A tryptophan close to the start of the target chain, set on a helix among acidic and basic neighbors, is the most distinctive residue of the site described here. The target is a carboxymuconolactone decarboxylase from Streptomyces, and the sequence shown may be one domain of it. The binder is an antibody Fv, with a heavy chain (HC, the VH) and a light chain (LC, the VL). Every structure and every effect on binding in this note is calculated, not measured, so whether any of these designs binds is unknown.

Target sequence: MDDNDWQRAARAVRAEVIGDDGGRTAPPGDPVPREYQDYLTAMAWGVWARGGPLSNRDRSLLVLAMTAANGRMDEFRIHLRASVNAGVTDDEVNELLYQITAYCGAPAGTAARSAIREVRAAREGA

Starting design: VH: QVQLQQSGPGLVKPSGTLSLTCAVSGASITDIVRWSWVRQSPGRGLEWIGGINYLLNTNYSPSLKSRVTMSVDQPKNQFSLHLTSVTAADTAVYYCARELGGLLYWGQGTLVTVSS VL: DIQLTQSPSSLSVSVGDRVTITCRASQAITNGLAWYQQKPGKAPKLLLYAASYLESGVPSRFSGSGSGTDFTLTISSLQPEDFATYYCQHGLDRLFFGGGTKVEIK

Modelled complex:
């Protein structure tokens, strides 16, 4: 029963932070198995559900840094939109921008800056 | 199946300390969860008190933080709540709970009355 | 802090009625909301989580929806065992509860 507990906890955390349906709404005839979406949710969000010494705020900042470092900017934007739900402030994101630039280089920094501008503009215009 | 069995005195004098213990069966207290306490009273409804996780990190409700401590007794597979300096306002049903991802699985509840 | 306001605070209904209970958050949140059922003298029991996911063993007459500030719990055809108080809950680090909605027999 631990696997069922972890799946449920992962879905609950995903809902609290991202707020999407976890892939529950799929296009008709989707060739991607539903089991993959359940696996992805459990893997990606089960680690958040552990709790422990890293807060959800810490985990959000880490995901932003890692996605920026790897150039995964679609995921960076998703997690940037979600970061407020994890307790990350705009000032903390601004400081993270300097950290990314210093340790990942100017191209990663400018990509992160562009994503920050885009996400904040969409938030202001909504 | 995980079961939570609460114990502790149901009557506490004003200015005293409310002490409750929750015994866990069907799971280990070292499981990667948070062990939480919630209380319920007619005037305040359900109120989260706090929790202690598997690393013994605690998080307490800001309104109760100065009076609350929580602990784990690993050999006995139990966790405990202590609330100091109680008043009549602390009269409530106290629940322990196993918490996963913010979701609560509750013990049976213990009515604690604060009265002279 | 997030405040969750449930409405109505109580309602009187008959078996077979469709029941809708609302939970309103004081500011926009995600769909990270759980619902609990509490019968007199018993502990609350988890019904739904992530706004719309049914907990194992919960009858399909229960459903939930919502995101942002407005959430609903619906019982499509009330059964005798459904007379209870229902609570919404949000949060991860700190947990926040609604004030409850008592569903009573008419």
């Amino acid at each position: 029963m631990d696997d069922n507990d972890w799946q449920r906890a992962a879905r609950a955390v995903r809902a609290e932070v991202i707020g999407d349906d976890g892939g529950r709404t799929a296009p008709p005839g989707d060739p991607v198995p539903r089991e993959y979406q359940d696996y992805l949710t459990a893997m990606a969000w089960g680690v958040w559900a552990r709790g422990g010494p890293l807060s959800n705020r810490d985990r959000s900042l880490l995901v932003l840094a890692m996605t920026a470092a790897n150039g995964r900017m679609d995921e960076f934007r998703i997690h940037l939109r979600a970061s407020v739900n994890a307790g990350v402030t705009d000032d903390e994101v601004n400081e993270l921008l300097y950290q990314i630039t210093a340790y990942c280089g100017a191209p990663a920094g400018t990509a992160a800056r562009s994503a920050i501008r885009e996400v904040r503009a969409a938030r202001e215009g909504a | 199946q995980v079961q939570l069995q609460q114990s502790g005195p149901g009557l506490v004098k004003p200015s005293g300390t409310l002490s409750l213990t929750c015994a866990v069966s069907g799971a280990s207290i070292t499981d990667i969860v948070r062990w939480s306490w919630v209380r319920q009273s007619p005037g305040r409804g359900l109120e989260w008190i706090g929790g202690i996780n598997y690393l013994l990190n605690t998080n307490y409700s800001p309104s109760l933080k100065s009076r609350v401590t929580m602990s784990v007794d690993q050999p006995k597979n139990q966790f405990s709540l202590h609330l100091t300096s109680v008043t009549a306002a602390d009269t409530a049903v106290y629940y322990c709970a196993r918490e996963l991802g913010g979701l609560l699985y509750w013990g049976q509840g213990t009515l604690v009355t604060v009265s002279s | 802090d997030i405040q969750l306001t449930q409405s109505p605070s109580s309602l009187s209904v008959s078996v077979g009625d469709r029941v809708t209970i609302t939970c309103r958050a004081s500011q926009a949140i995600t769909n990270g909301l759980a619902w609990y059922q509490q019968k007199p003298g018993k502990a609350p029991k988890l019904l739904l989580y992530a706004a719309s996911y049914l907990e194992s063993g919960v009858p399909s007459r229960f459903s939930g929806s919502g995101s942002g500030t407005d959430f609903t719990l619906t019982i499509s055809s009330l059964q005798p065992e459904d007379f209870a108080t229902y609570y919404c809950q949000h949060g991860l680090d700190r947990l926040f509860f609604g004030g409850g909605t008592k569903v009573e027999i008419k």

Residues are numbered sequentially along each chain, not by an antibody scheme. The tryptophan is target Trp6. In the starting model, the HC meets it and nearby Asp5, Ala9, Arg50 and Gly52, while the LC lies over Arg8, Arg11, Glu16 and Arg24. Each step applies one or more mutations to the current lead, and they are kept only if the prediction improves.

The first step, LC Y49D, is predicted to impair binding, so the starting design stays the current lead. Tyr49 is a framework residue beside the second LC loop, and its ring rests against target Arg8 and Arg11. Asp49 forms a salt bridge with Arg11 but no longer touches Arg8. Contacts also disappear elsewhere, including the hydrogen bond from LC Ser52 to Arg24. The new charge pair probably does not make up for the lost aromatic surface.

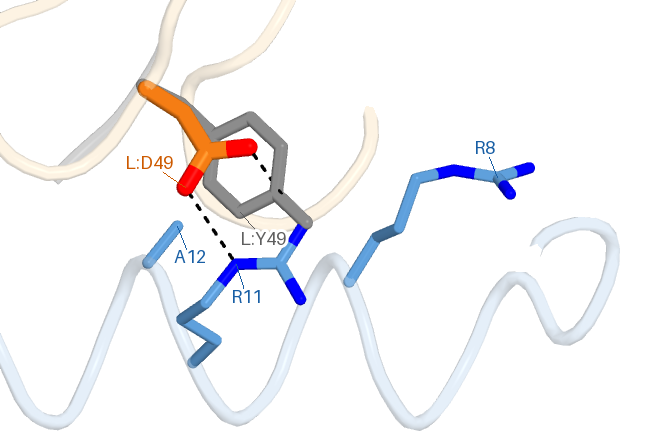
LC Y49D is shown near target Arg8, Arg11 and Ala12, with the old side chain in gray, the new one in orange and the target's residues in blue. Throughout, dashed lines are the polar contacts of just the one model drawn; the discussion ignores those that don't recur across predictions.

With LC G32H, predicted binding is greatly reduced, and the mutation is dropped. Gly32, in the first LC loop, only grazes target Ala15 and Glu16. The model finds no dependable position for His32. A likely reason is size, since a histidine needs room that a glycine does not.

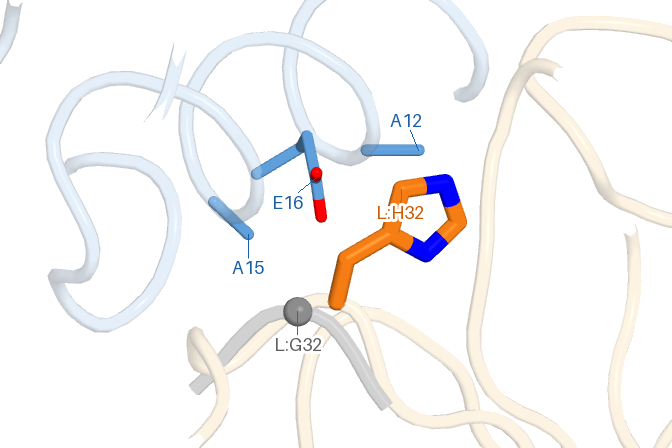
LC G32H is shown near target Ala12, Ala15 and Glu16.

The next step pairs LC A50W with LC S52D in the second LC loop, and it comes out far behind in the prediction. The current lead is unchanged. Ala50 lightly touches target Arg11 and Ala15, and Ser52 hydrogen-bonds to Arg24; neither replacement is placed with confidence. The bulk of tryptophan may be hard to fit here, but the pair does not show which mutation does the harm.

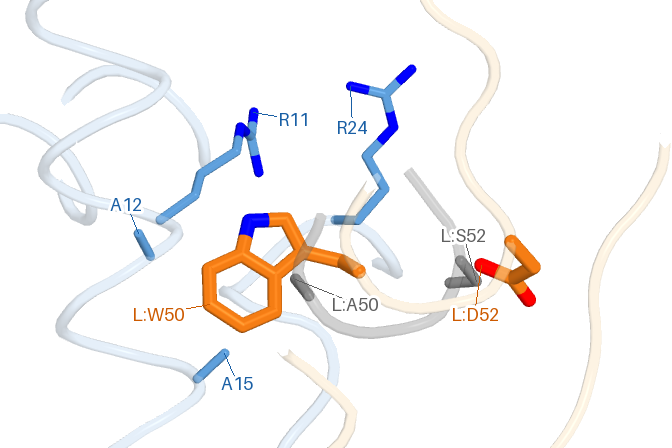
LC A50W and LC S52D are shown near target Arg11, Ala12, Ala15 and Arg24.

HC L103G together with HC Y105F is predicted to impair binding severely, and neither is kept. Both residues are in the third HC loop: Leu103 packs against target Arg8 and Ala12, and Tyr105 hydrogen-bonds to Arg8. The new residues have no reliable modelled position. Glycine lacks a side chain and phenylalanine lacks the hydroxyl of tyrosine, so both contacts are plausibly weakened, in shares that cannot be separated.

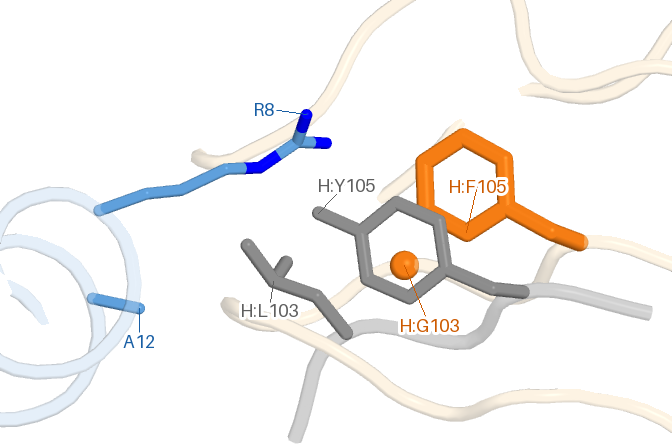
HC L103G and HC Y105F are shown near target Arg8 and Ala12.

Joining HC Y54F with HC N59Y gives a predicted loss, and the current lead stands. Tyr54, in the second HC loop, hydrogen-bonds to target Arg50. Phe54 instead lies against Arg50 and Gly51. Position 59 has no lasting target contact before or after. The missing hydroxyl may explain the loss, though a contribution from N59Y cannot be excluded.

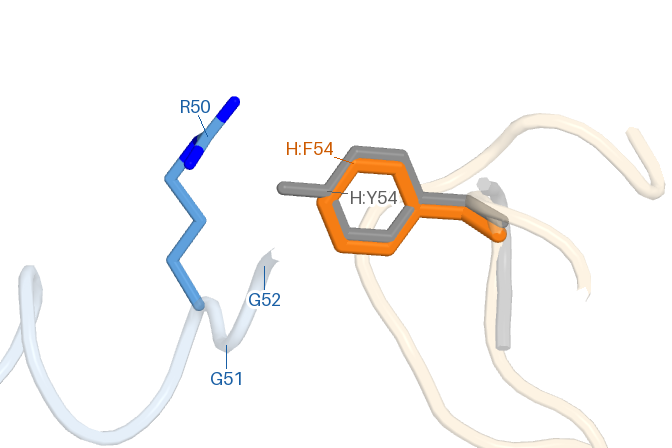
HC Y54F is shown near target Arg50, Gly51 and Gly52.

For HC G101R the predicted effect is strongly negative, and the mutation is not carried forward. Gly101, in the third HC loop, brushes against target Ala9, Ala12 and Val13. Arg101 has no settled place in the model. A charged side chain is probably a poor match for these small, nonpolar neighbors.

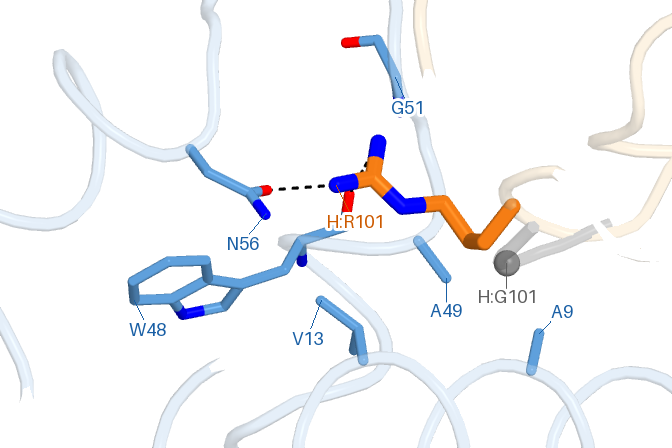
HC G101R is shown near target Ala9, Val13, Trp48, Ala49, Gly51 and Asn56.

At the same position, HC G101A leaves predicted binding unchanged, so the current lead keeps its glycine. Ala101 rests on target Ala9, but HC Ile32 loses its contact with Trp6. The small gain and the loss may roughly cancel.

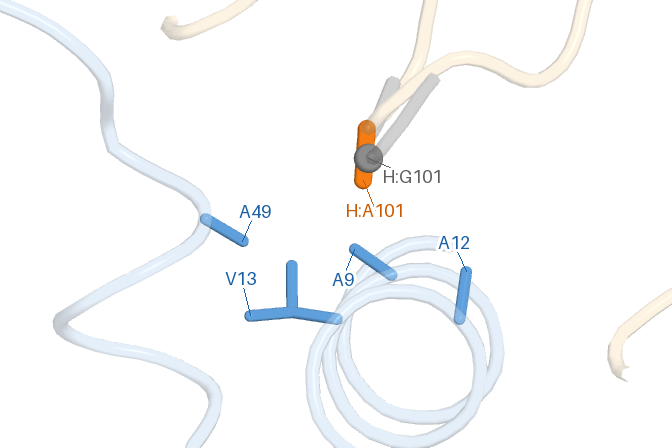
HC G101A is shown near target Ala9, Ala12, Val13 and Ala49.

HC L103V, a single mutation, is predicted to impair binding by a wide margin and is set aside. Leu103 packs against target Arg8 and Ala12, whereas Val103 cannot be placed with confidence. Valine is also nonpolar but is smaller, so it may reach too little of this surface.

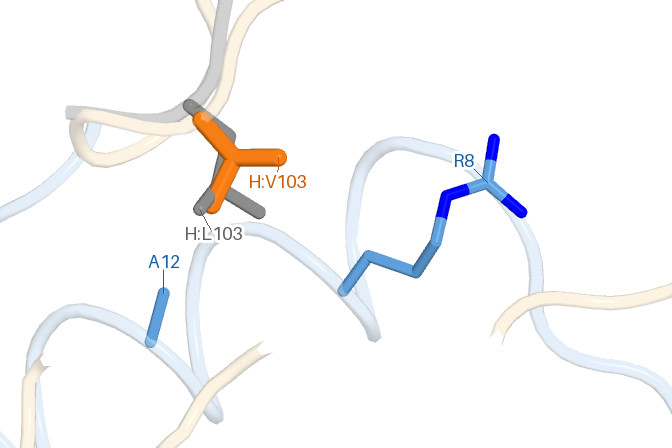
HC L103V is shown near target Arg8 and Ala12.

HC L103I also comes out behind in the prediction, though less severely than valine, and leucine remains. Ile103 keeps contact with target Ala12 but not with Arg8. In the LC, Asn31 exchanges its side-chain packing on Ala15 for a backbone-to-backbone hydrogen bond, and Gly91 loses its backbone hydrogen bond to Glu16. Isoleucine is as large as leucine, so shape rather than size may matter.

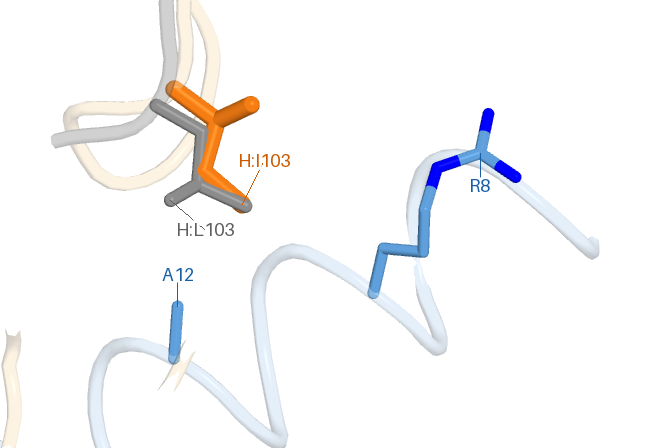
HC L103I is shown near target Arg8 and Ala12.

Predicted binding is about level after HC G101Y, and the mutation is not adopted. Tyr101 makes many new contacts, packing on target Ala9, Ala12, Val13 and Ala49 and hydrogen-bonding to Asn56. Yet HC Ile32 loses Trp6, HC Leu103 loses Ala12, and LC Asn31 loses Gly19. The new contacts appear to be offset by those given up.

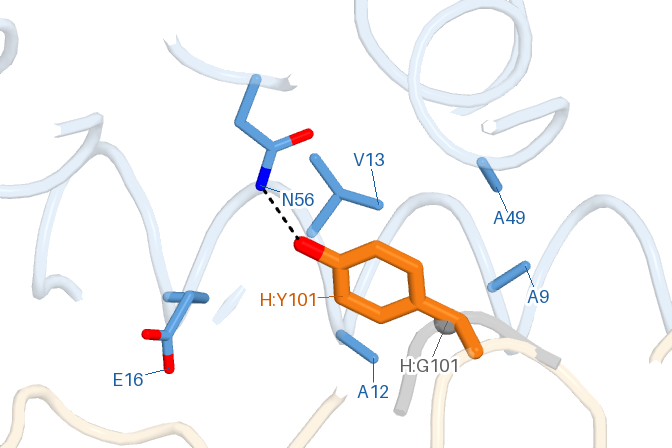
HC G101Y is shown near target Ala9, Ala12, Val13, Glu16, Ala49 and Asn56.

LC Y49D returns alongside LC G91P, and the pair carries a large predicted loss, so both are discarded. Tyr49 rests on target Arg8 and Arg11, while Gly91, in the third LC loop, makes a backbone hydrogen bond to Glu16. Neither new residue has a trustworthy position. The result is worse than for Y49D alone, which suggests that the rigid proline adds harm.

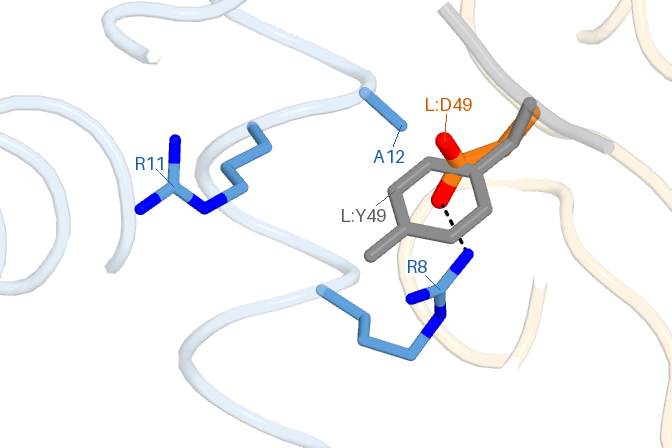
LC Y49D is shown near target Arg8, Arg11 and Ala12.

LC T30I is predicted to impair binding sharply, and threonine stays. The side chain of Thr30, in the first LC loop, hydrogen-bonds to the backbone of target Ala15 and Glu16 and packs on Glu16, Gly19 and Asn85. No clear position emerges for Ile30. Its side chain cannot form hydrogen bonds, which probably accounts for much of the loss.

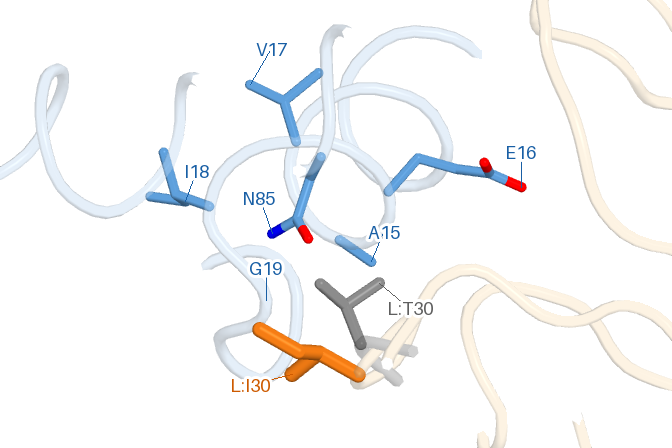
LC T30I is shown near target Ala15, Glu16, Val17, Ile18, Gly19 and Asn85.

HC L100F is predicted to improve binding, and the design carrying it becomes the current lead. Leu100, in the third HC loop, packs on target Asp5 and Ala9. Phe100 keeps both and adds Met1, Trp6 and Ala49. The larger aromatic side chain likely covers more of this mostly nonpolar patch.

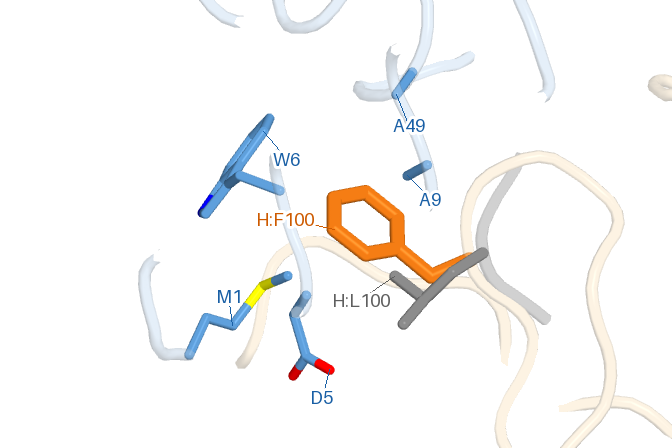
HC L100F is shown near target Met1, Asp5, Trp6, Ala9 and Ala49.

On this new lead, HC D31S combined with HC Y54H leaves the design far behind in the prediction, and both are rejected. Asp31, in the first HC loop, packs on target Met1; Ser31 has no lasting contact. Tyr54 hydrogen-bonds to both the backbone and the side chain of Arg50, while His54 merely skims Arg50, Gly51 and Gly52. The lost hydrogen bonds may weigh heavily, but the two mutations are not separated.

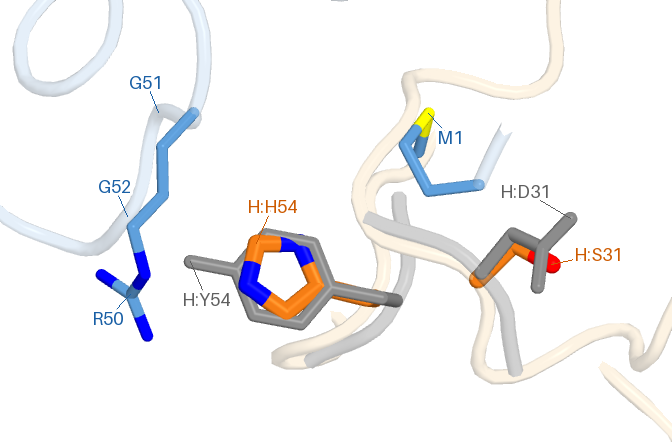
HC D31S and HC Y54H are shown near target Met1, Arg50, Gly51 and Gly52.

HC D31S appears again, now with HC E99D, and predicted binding is again much reduced; the current lead is kept. Ser31 loses the contact with target Met1, as does nearby HC Val33. Position 99 has no steady target contact with either residue. LC Tyr49 gains a hydrogen bond to Arg11, but LC Gly91 loses its backbone hydrogen bond to Glu16. These changes do not fully explain so large a loss.

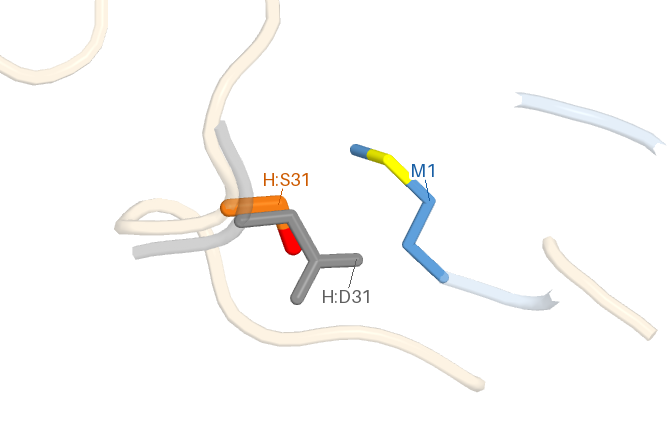
HC D31S is shown near target Met1.

HC L55I with LC S52D comes out ahead in the prediction, and both mutations enter the current lead. Ile55, in the second HC loop, packs on target Gly52 and Pro53, where Leu55 reaches only Gly52. In the LC, the hydrogen bonds of Ser52 to Arg24 give way to a salt bridge from Asp52. Opposite charges suit this spot, but the gain cannot be divided between the two.

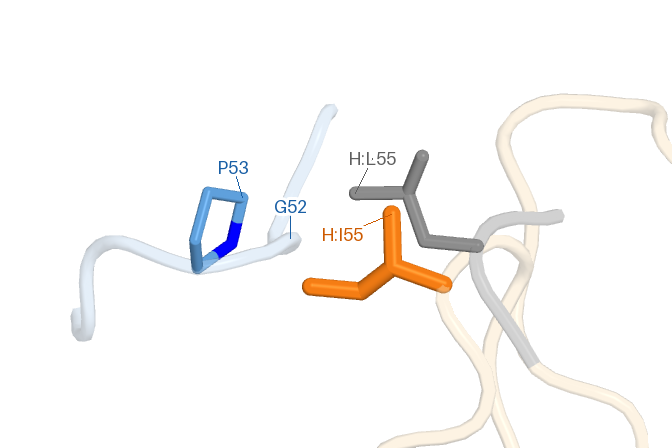
HC L55I is shown near target Gly52 and Pro53.

The best design overall is therefore the start plus HC L100F, HC L55I and LC S52D. It is predicted to bind far better than the starting design, although its modelled interface is only moderately certain.

Final design: VH: QVQLQQSGPGLVKPSGTLSLTCAVSGASITDIVRWSWVRQSPGRGLEWIGGINYILNTNYSPSLKSRVTMSVDQPKNQFSLHLTSVTAADTAVYYCAREFGGLLYWGQGTLVTVSS VL: DIQLTQSPSSLSVSVGDRVTITCRASQAITNGLAWYQQKPGKAPKLLLYAADYLESGVPSRFSGSGSGTDFTLTISSLQPEDFATYYCQHGLDRLFFGGGTKVEIK

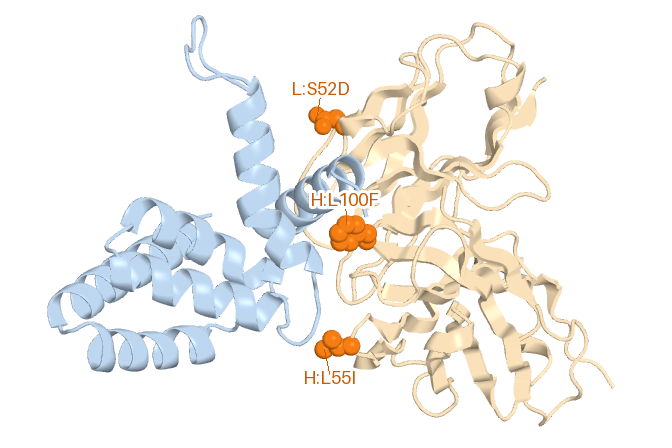
The whole final complex is shown with the target in pale blue, the binder in pale orange, and the side chains that differ from the start as orange spheres.

Taken together, the predictions favor a binder that is nonpolar in the middle and charged or polar around it. At HC 100, a large aromatic side chain suits the patch formed by target Met1, Trp6, Ala9 and Ala49. HC 103 favors leucine against Arg8 and Ala12: isoleucine and valine are both predicted to be worse, and glycine fares badly in a pair. HC 101 tolerates alanine or tyrosine without predicted benefit, but not arginine. A branched nonpolar residue at HC 55 goes with Gly52 and Pro53.

The target's arginines call for matched partners. LC Asp52 can pair with Arg24, though its gain comes jointly with HC L55I and the same mutation fails beside A50W. LC Glu55 pairs with Arg8 in the model but is never varied. A negative charge is not enough everywhere, since LC 49 favors tyrosine over aspartate even though aspartate reaches Arg11. On the HC, Arg98 forms a salt bridge with target Asp5, also untested by mutation.

Near Glu16, LC Thr30 should keep a side chain able to hydrogen-bond, LC Gly32 should stay small, and LC Gly91 is probably best left free of proline. HC Asp31 and Tyr54 also look worth keeping, with more doubt, because their replacements are only tried in combination and Tyr54 shows no hydrogen bond to Arg50 in the final model. What the predictions advise against is bulk at tight glycine positions, charge facing the alanines, and trading an established contact for a new one elsewhere.